Target, a reverse transcriptase-like protein from Burkholderiales: MSEQPWIVHCDGSAVPNPGRMACGVVLLAPDGSRHTVSRAIPTVGCNNEAELWAITVALAELRRLGATSAVLHSDNSTVVAQLAAPEAGRPAPILRLEPAFEAARRLMAEFGEARLQWVPRHRNGQADALARAAQGLPEKPVLPPGRKRLSKARRKNG

Starting design, a 94-residue minibinder: QLSSEDIEALFGQTDKLVEIARRLSGVDRGIYLLEIYLLAMSAAQEDSPSAKRALQRALDIFQRIRREIPDLSPSQRAAIQYFINLLEQELRRR

This is the structural model for those sequences.
């Protein structure tokens, strides 16, 4: 049997930038099953930091699901260049984030077979939508209106 | 959404956070260490006393991990040292 990689799409968002962060992750297993994460990141940061969070969340989810081979996709060209470009072609470090970039490089090298590739935004739409869906959800909302919102949202018309 | 005050409070659970790192290994520990650092850098977005205290607590956590966890890989040890160096630099700026 071919050992096909998991196909992963990541998006991290900070709106405003810097501001509240969120991430979206889509994971496609070799068996065709699809898994998603839509998560508010519980801290403030910039777009590059949000993307690092999204990639970190993706790696953690791959570990939980038992994946040993993955191709991760990001539409953040800065983060992809920092993590995946050969050292000779790598842009100047973002100093505040460089320890995190170096740690992420080491993690991907040790993950078995993990690669990070750039993808244009129009091909990253599902991850982007998941990040945007999480963007406006406060971590600890003031008592929400007491209607059956969750029950309606889970009703089978979607 | 965690403010710098919330991150400071989270990092006040120092014993628990170090013990989690001790129980993890391999790539899982590496991911955890990176998550701690990213939380610290998020707190650093604020220029406040609580952000400074959060950064000090993060530094203490990484110093304890380096000192107390005997099975750190060379990669983990290098990452922890780099995190410590940048946290020290950030604290000096404040």
């Amino acid at each position: 049997m071919s050992e096909q990689p998991w196909i992963v799409h990541c998006d991290g968002s900070a709106v405003p930038n810097p501001g509240r962060m969120a991430c979206g992750v889509v994971l496609l297993a070799p068996d065709g099953s699809r898994h998603t994460v839509s998560r508010a990141i519980p801290t403030v940061g910039c777009n590059n930091e949000a993307e690092l969070w999204a990639i970190t969340v993706a790696l953690a989810e791959l570990r939980r699901l038992g994946a040993t081979s993955a191709v991760l996709h990001s539409d953040n060209s800065t983060v992809v260049a920092q993590l995946a470009a050969p050292e000779a072609g790598r842009p100047a470090p973002i100093l505040r984030l460089e320890p995190a970039f170096e740690a992420a490089r080491r993690l991907m090298a040790e993950f078995g077979e993990a690669r990070l590739q750039w993808v244009p935004r129009h091909r990253n739409g599902q991850a982007d939508a998941l990040a945007r869906a999480a963007q406006g959800l406060p971590e600890k909302p003031v008592l929400p209106p007491g209607r059956k919102r969750l029950s309606k949202a889970r009703r089978k018309n979607g | 959404q965690l403010s710098s005050e919330d991150i400071e409070a989270l990092f006040g659970q120092t014993d628990k956070l170090v013990e989690i790192a001790r129980r993890l290994s391999g790539v899982d520990r590496g991911i955890y260490l990176l998550e701690i650092y990213l939380l610290a850098m998020s707190a650093a977005q604020e220029d406040s006393p609580s952000a400074k205290r959060a950064l000090q607590r993060a530094l203490d956590i990484f110093q304890r991990i380096r000192r107390e966890i005997p099975d750190l890989s060379p990669s983990q040890r290098a990452a922890i040292q780099y995190f410590i160096n940048l946290l020290e630099q950030e604290l000096r700026r404040r």

The target site is a largely hydrophobic helical surface that includes Trp53, Leu59, Pro99, Ala100 and Leu107, bordered by Arg63, Arg96, Glu110 and a loop around Thr43. The binder lays its third helix across it, supported by its fifth helix and N-terminus.

Every structure and binding effect described here is computed, not measured. Each design mutates the baseline, meaning the best binder so far, and is compared with it.

## Design 1: Leu38Ala

Binder Leu38 rests against target Trp53. What does Leu38Ala do?

Prediction: Binding is predicted to diminish greatly, and no reliable pose emerges. Alanine is probably too short to cover the tryptophan ring.

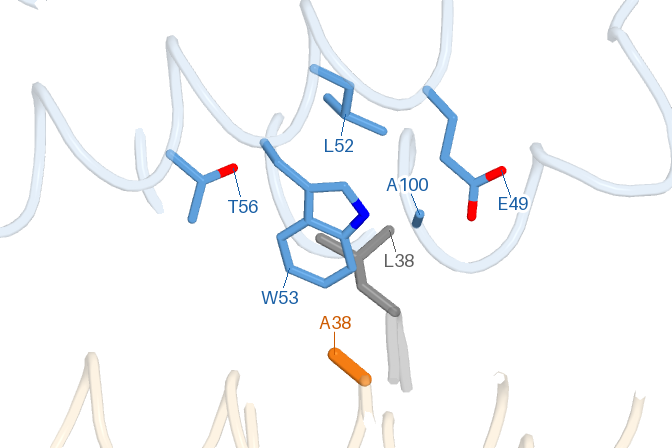
Leu38Ala, with the old side chain gray, the new one orange, and target residues including Leu52, Trp53 and Ala100 blue. Each close-up shows one of several predicted models, with close polar atoms joined by dashes; the text goes by what most predictions agree on, which may be fewer bonds.

## Design 2: Ser42Trp

Binder Ser42 touches target Thr43 and hydrogen-bonds to it and to the Val44 backbone. How does Ser42Trp fare?

Prediction: The predicted loss is large, with no dependable placement of the binder. The bulky indole may not fit beside the target loop.

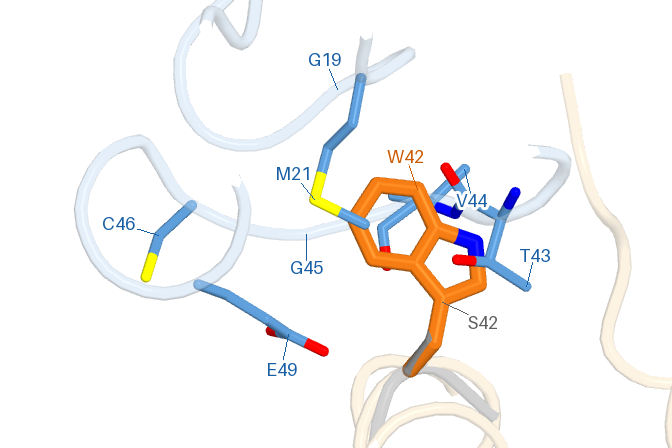
Ser42Trp, overlaid on the baseline pose near target Thr43, Val44 and Gly45.

## Design 3: Leu38Met

Leu38Met puts a flexible, unbranched side chain where leucine meets target Trp53. What follows?

Prediction: It is predicted to diminish binding sharply, leaving the pose uncertain. In this baseline at least, hydrophobic character alone seems unable to replace leucine's fit.

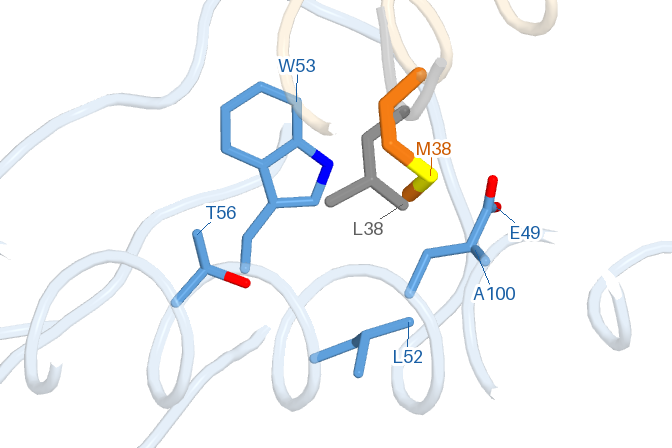
Leu38Met beside target Leu52, Trp53 and Thr56.

## Design 4: Ser42Asp

What happens when Ser42Asp replaces the serine bonded to target Thr43 and Val44?

Prediction: A large loss is predicted, and the complex has no clear arrangement. A negative charge near target Glu49 is a plausible cause.

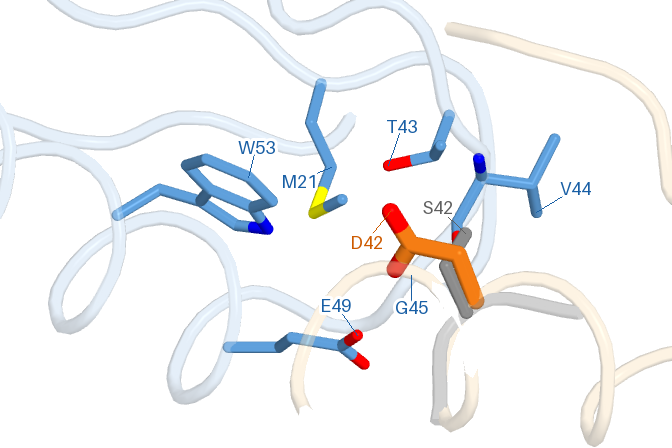
Ser42Asp, overlaid on the baseline pose near target Thr43, Val44 and Glu49.

## Design 5: Asp28Thr and Ser42Arg

Binder Asp28 forms a salt bridge with target Arg63, while binder Ser42 bonds to the target's Thr43 loop. What do Asp28Thr and Ser42Arg do together?

Prediction: The pair brings a large predicted loss and no trustworthy pose. Threonine cannot keep the salt bridge and arginine may crowd the loop, but their effects cannot be separated.

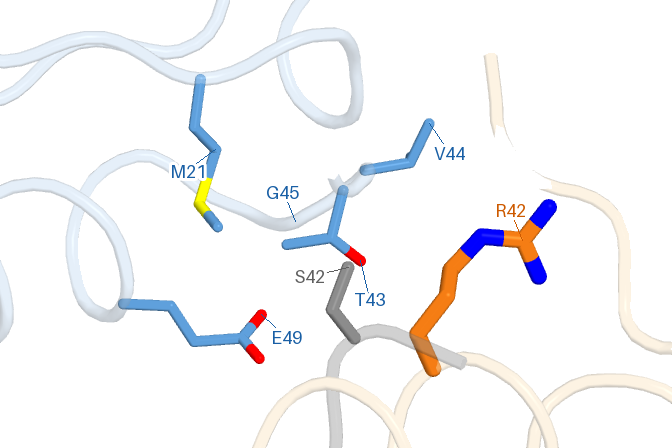
Ser42Arg beside target Thr43, Val44 and Glu49.

## Design 6: Glu35Asp and Tyr37Phe

Binder Glu35 lies against target Trp53 and Thr56. Binder Tyr37 touches target Pro99 and Ala100 and hydrogen-bonds to the Arg96 backbone. How do Glu35Asp and Tyr37Phe fare?

Prediction: They are predicted to diminish binding greatly, and the binder's position is unresolved. The shorter acid, the missing hydroxyl or both could be responsible.

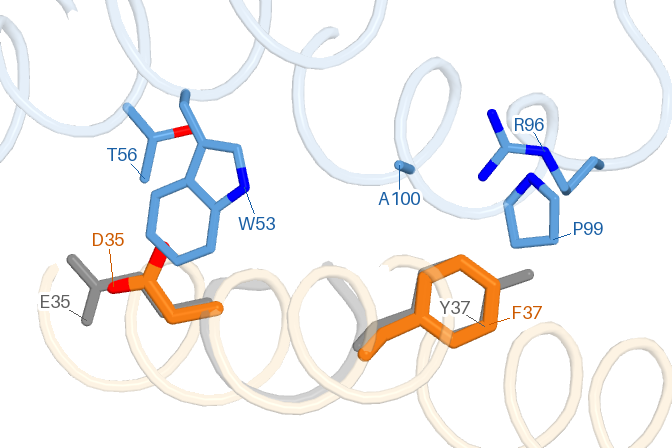
Glu35Asp and Tyr37Phe, overlaid on the baseline pose near target Trp53, Thr56 and Arg96.

## Design 7: Glu35Asp and Leu38Gly

Binder Glu35 and Leu38 both contact target Trp53. What comes of combining Glu35Asp with Leu38Gly?

Prediction: The result is a large predicted loss without a credible pose. Shortening both residues probably uncovers the tryptophan, and glycine may also loosen the binder's helix.

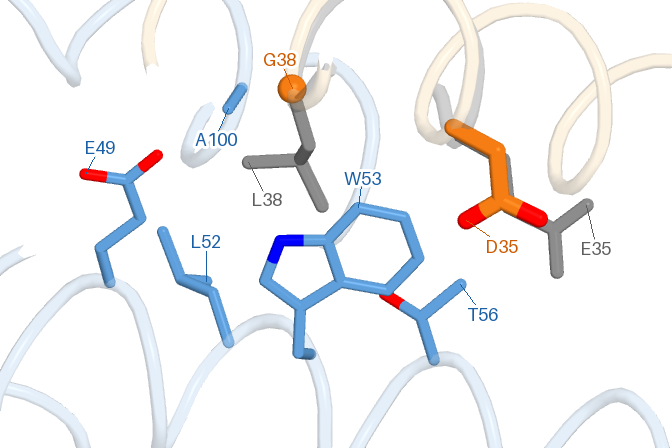
Glu35Asp and Leu38Gly, overlaid on the baseline pose near target Trp53, Thr56 and Ala100.

## Design 8: Tyr82Ile

Tyr82, on the binder's fifth helix, lies against target Glu98, Pro99 and Glu102. What does Tyr82Ile do?

Prediction: Binding is predicted to diminish sharply. Isoleucine keeps target Pro99 and Glu102 but misses Glu98. The binder shifts, and despite new contacts elsewhere, its Ile31, Leu34 and Phe83 lose target Leu107, Ala100 and Pro99, respectively. The β-branched side chain may seat the binder less snugly.

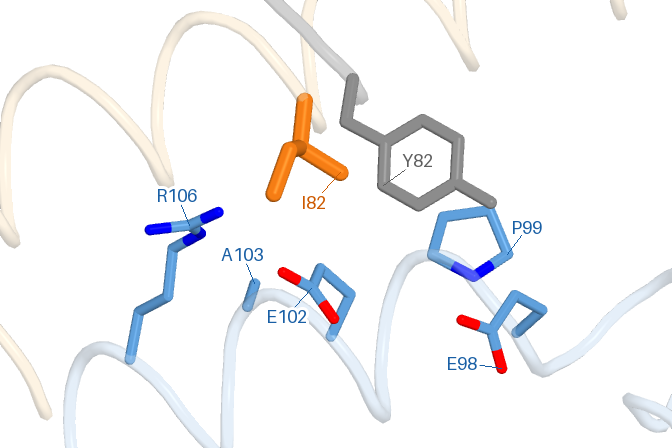
Tyr82Ile beside target Glu98, Pro99 and Glu102.

## Design 9: Leu86Arg

One turn farther along, binder Leu86 touches target Pro99. How does Leu86Arg fare?

Prediction: It is predicted to boost binding greatly and becomes the baseline. Arginine retains target Pro99, reaches Leu95 and Arg96, and hydrogen-bonds to the Leu95 backbone. Its long stem and polar tip probably suit this edge of the site.

The pose also shifts: binder Gln1 gains a backbone hydrogen bond with target Glu139, and binder Leu10 and Leu38 meet target Leu143 and Ala100, respectively.

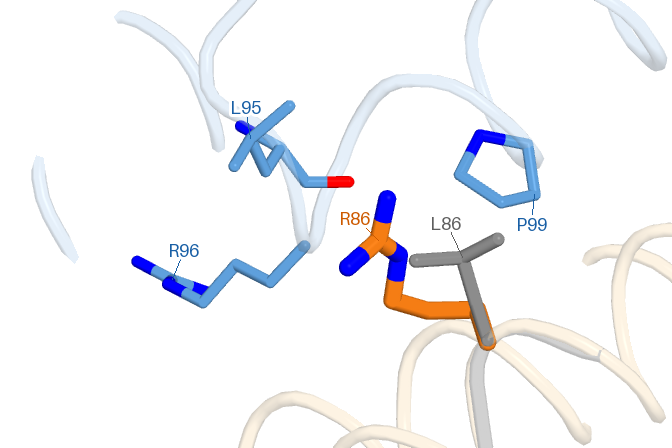
Leu86Arg near target Leu95, Arg96 and Pro99, with the previous binder overlaid on the new pose.

## Design 10: Ser42Asn

In the baseline carrying Arg86, binder Ser42 simply rests against target Thr43. What is the effect of Ser42Asn?

Prediction: A loss is predicted. Yet asparagine hydrogen-bonds to target Thr43, Glu49 and the Val44 backbone, and binder Leu17 reaches target Pro144. These added contacts do not explain the outcome.

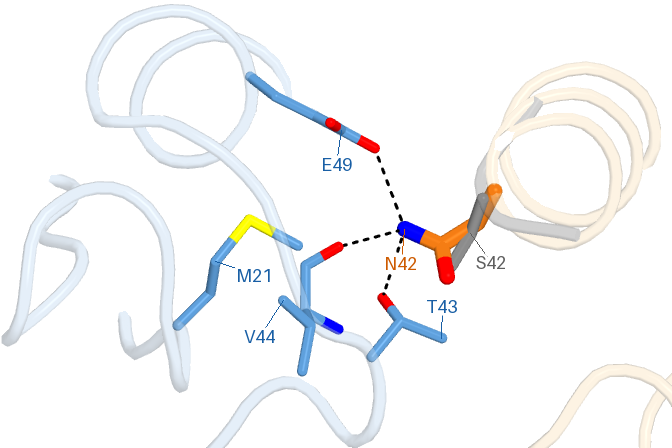
Ser42Asn beside target Thr43, Val44 and Glu49.

## Design 11: Asp6Ser

Asp6, on the binder's first helix, contacts target Arg154. What does Asp6Ser do?

Prediction: The predicted loss is large, and no reliable pose remains. Serine may forfeit an attraction to the arginine, or the stability that an acid lends near the start of a helix.

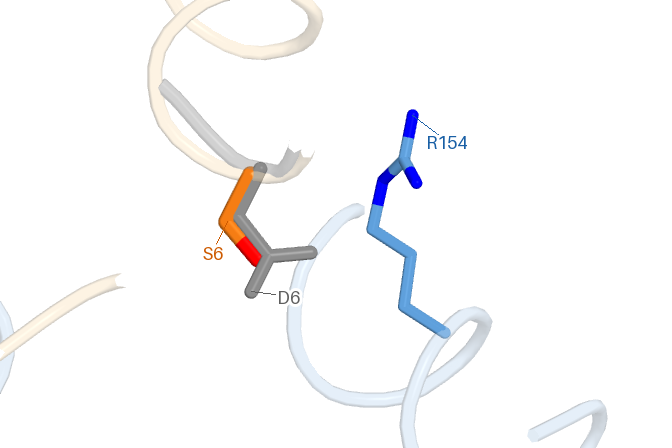
Asp6Ser, overlaid on the baseline pose near target Arg154.

## Design 12: Gln1Met and Glu35Gly

Binder Gln1 touches target Val44 and makes a backbone hydrogen bond with Glu139, while binder Glu35 meets target Trp53 and Thr56. What follows from Gln1Met with Glu35Gly?

Prediction: Together they are predicted to diminish binding greatly. In a shifted pose, methionine touches target Arg20 and Val44 without the hydrogen bond, and glycine only grazes Trp53. Either mutation could contribute, glycine perhaps through both lost packing and a less stable helix.

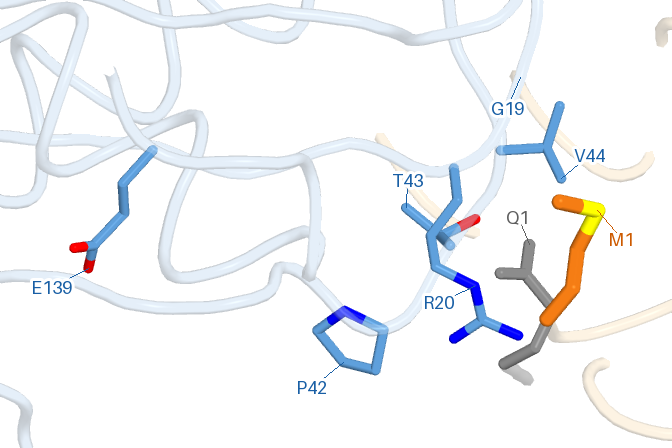
Gln1Met beside target Arg20, Val44 and Glu139.

## Design 13: Gly30Gln and Ile31Ala

Binder Gly30 just brushes target Leu107, while binder Ile31 nestles among target Leu59, Ala60 and Leu107. How do Gly30Gln and Ile31Ala fare?

Prediction: There is a large predicted loss, with no convincing placement. Alanine may underfill the hydrophobic patch, or glutamine may crowd it; neither is tested alone.

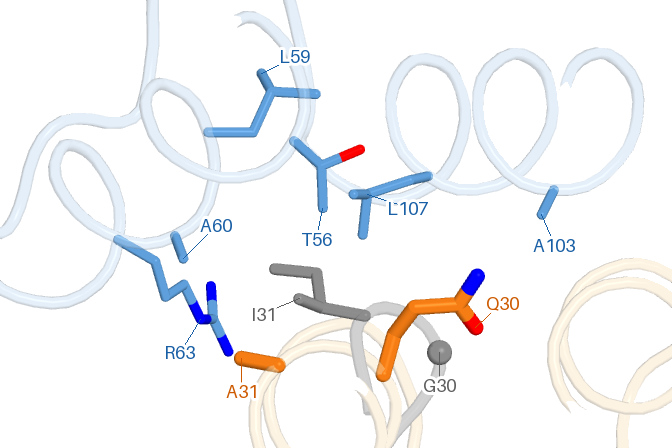
Gly30Gln and Ile31Ala beside target Leu59, Ala60 and Leu107.

## Design 14: Tyr37Phe

Binder Tyr37 bonds to the target's Arg96 backbone and covers its Pro99 and Ala100. What does Tyr37Phe do alone?

Prediction: It is predicted to diminish binding sharply, leaving the pose in doubt. Only the hydroxyl is removed, which suggests that its hydrogen bond is an important anchor.

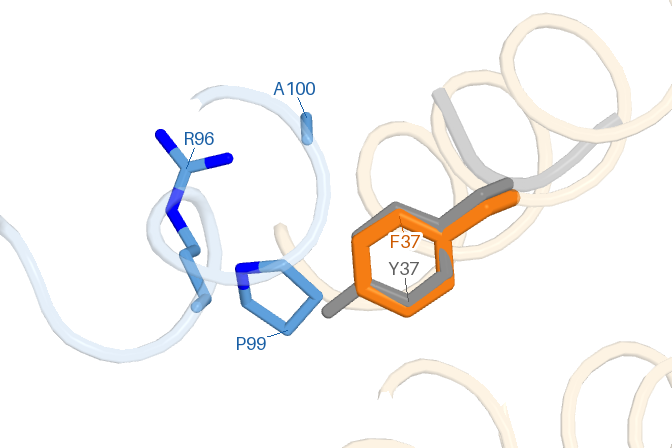
Tyr37Phe, overlaid on the baseline pose near target Arg96, Pro99 and Ala100.

## Design 15: Ser4Val and Tyr82Ala

Binder Ser4 has no consistent target contact, whereas binder Tyr82 meets target Glu98, Pro99 and Glu102. What happens with Ser4Val and Tyr82Ala?

Prediction: The pair gives a predicted gain, and both join Arg86 in the baseline. Valine finds no lasting partner, and alanine touches only target Pro99. The binder shifts so that its Met41 backbone and Gln45 hydrogen-bond to target Arg96. A small residue at position 82 may permit this seating, but neither mutation can be credited alone.

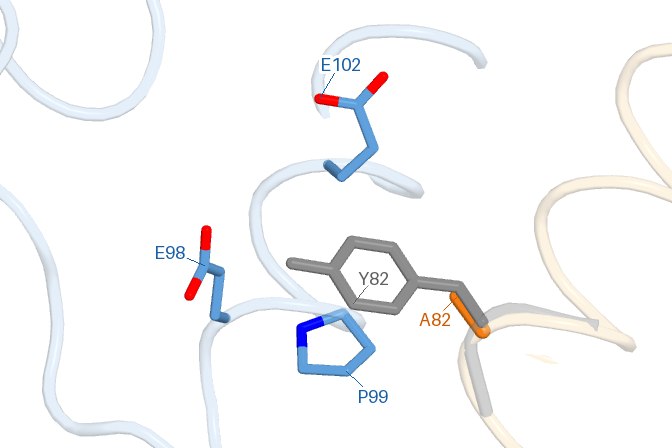
Tyr82Ala beside target Glu98, Pro99 and Glu102.

## Design 16: Ser42Thr and Arg86Leu

Binder Ser42 touches target Thr43, and binder Arg86 lies along target Leu95, Arg96 and Pro99. What do Ser42Thr and Arg86Leu do?

Prediction: Binding is predicted to diminish. Threonine adds a hydrogen bond to target Thr43, but leucine reaches only Pro99, and binder Gln45 loses its bond to target Arg96. Losing arginine's reach is a plausible cause given Design 9, though threonine may contribute.

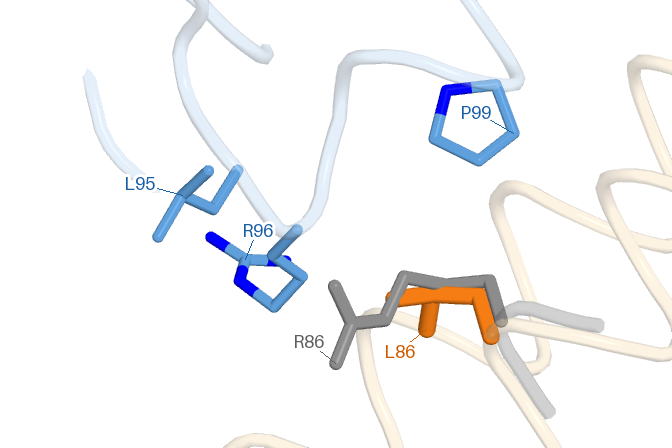
Arg86Leu beside target Leu95, Arg96 and Pro99.

## Design 17: Ile31Lys and Ala78Gly

Binder Ile31 contacts target Leu59, Ala60 and Leu107, while binder Ala78 skims target Arg106. How do Ile31Lys and Ala78Gly fare?

Prediction: A large loss is predicted. Lysine lies against target Thr56, Val57 and Ala60, and glycine still only skims Arg106. Binder Val27 and Leu34 lose target Glu110 and Leu107, respectively, although contacts with target Thr43 increase. A charge probably suits the hydrophobic patch poorly, and glycine may weaken the fifth helix.

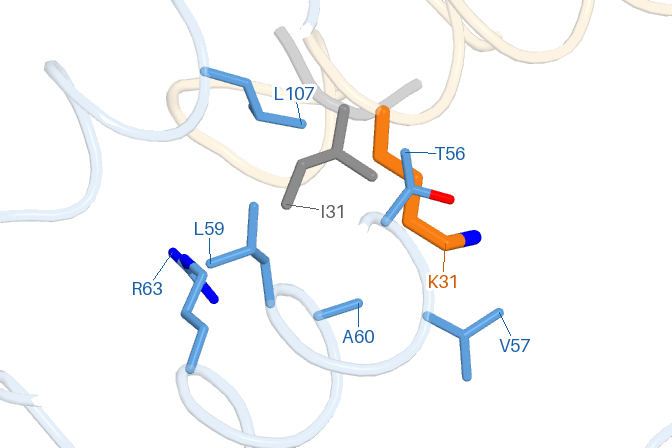
Ile31Lys beside target Thr56, Val57, Leu59, Ala60 and Leu107.

## Design 18: Leu2Lys and Leu38Met

Binder Leu2 touches target Pro42 and Val142, with a hydrogen bond between its backbone and that of Pro42. Binder Leu38 meets target Trp53 and Ala100. What do Leu2Lys and Leu38Met do?

Prediction: Predicted binding is about unchanged, so the baseline stays. In a shifted pose, lysine has no stable contact, methionine lies against target Leu52 and Trp53, and binder Ser42 hydrogen-bonds to target Thr43. The contrast with Design 3 suggests that tolerance for methionine depends on the rest of the binder.

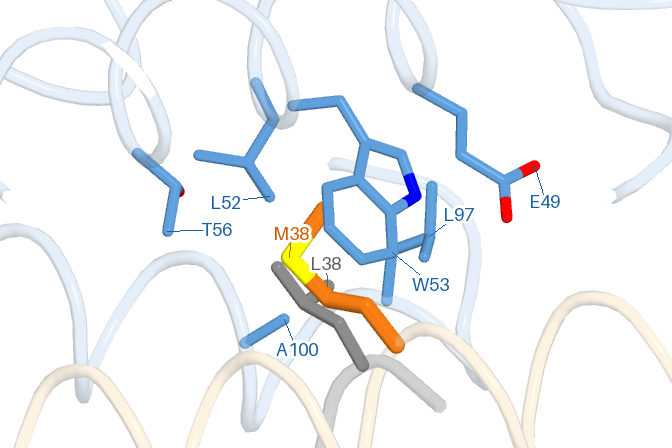
Leu38Met beside target Leu52, Trp53 and Ala100.

## What the target favors

The best design overall is Design 15, which carries Ser4Val, Tyr82Ala and Leu86Arg and shows a large predicted gain over the start.

Its sequence: QLSVEDIEALFGQTDKLVEIARRLSGVDRGIYLLEIYLLAMSAAQEDSPSAKRALQRALDIFQRIRREIPDLSPSQRAAIQAFINRLEQELRRR

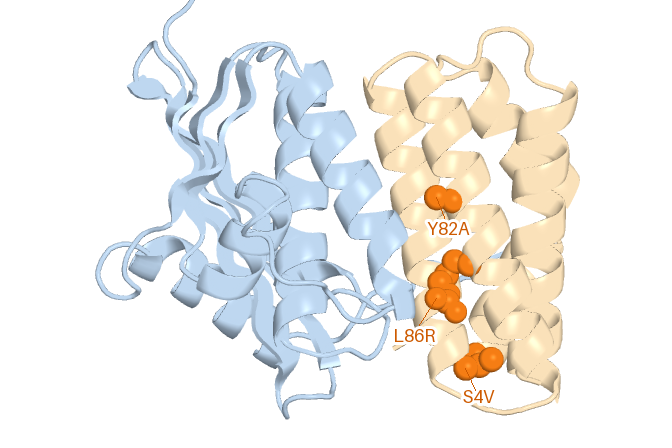
The final complex, with the target pale blue, the binder pale orange, and the Ser4Val, Tyr82Ala and Leu86Arg side chains as orange spheres.

The predictions favor a hydrophobic face on the binder's third helix, with Ile31 and Leu34 on the target patch around Leu107, and binder Leu38 on target Trp53. Methionine serves at position 38 in only one of two settings. Around this core, they favor binder Tyr37 with its hydroxyl, a small, neutral Ser42 and an acidic Asp6. Binder Asp28, paired with target Arg63, and binder Glu35, against target Trp53, also seem worth keeping, though neither is mutated alone.

On the fifth helix, the clearest predicted gain comes from a long Arg86 reaching target Leu95 and Arg96. Alanine at 82 is favored together with Val4, while isoleucine at 82 is disfavored. The predictions argue against very short residues at 38 and bulk or charge at 42 and, on the evidence of paired mutations, against a small or charged residue at 31 and new glycines in the contacting helices.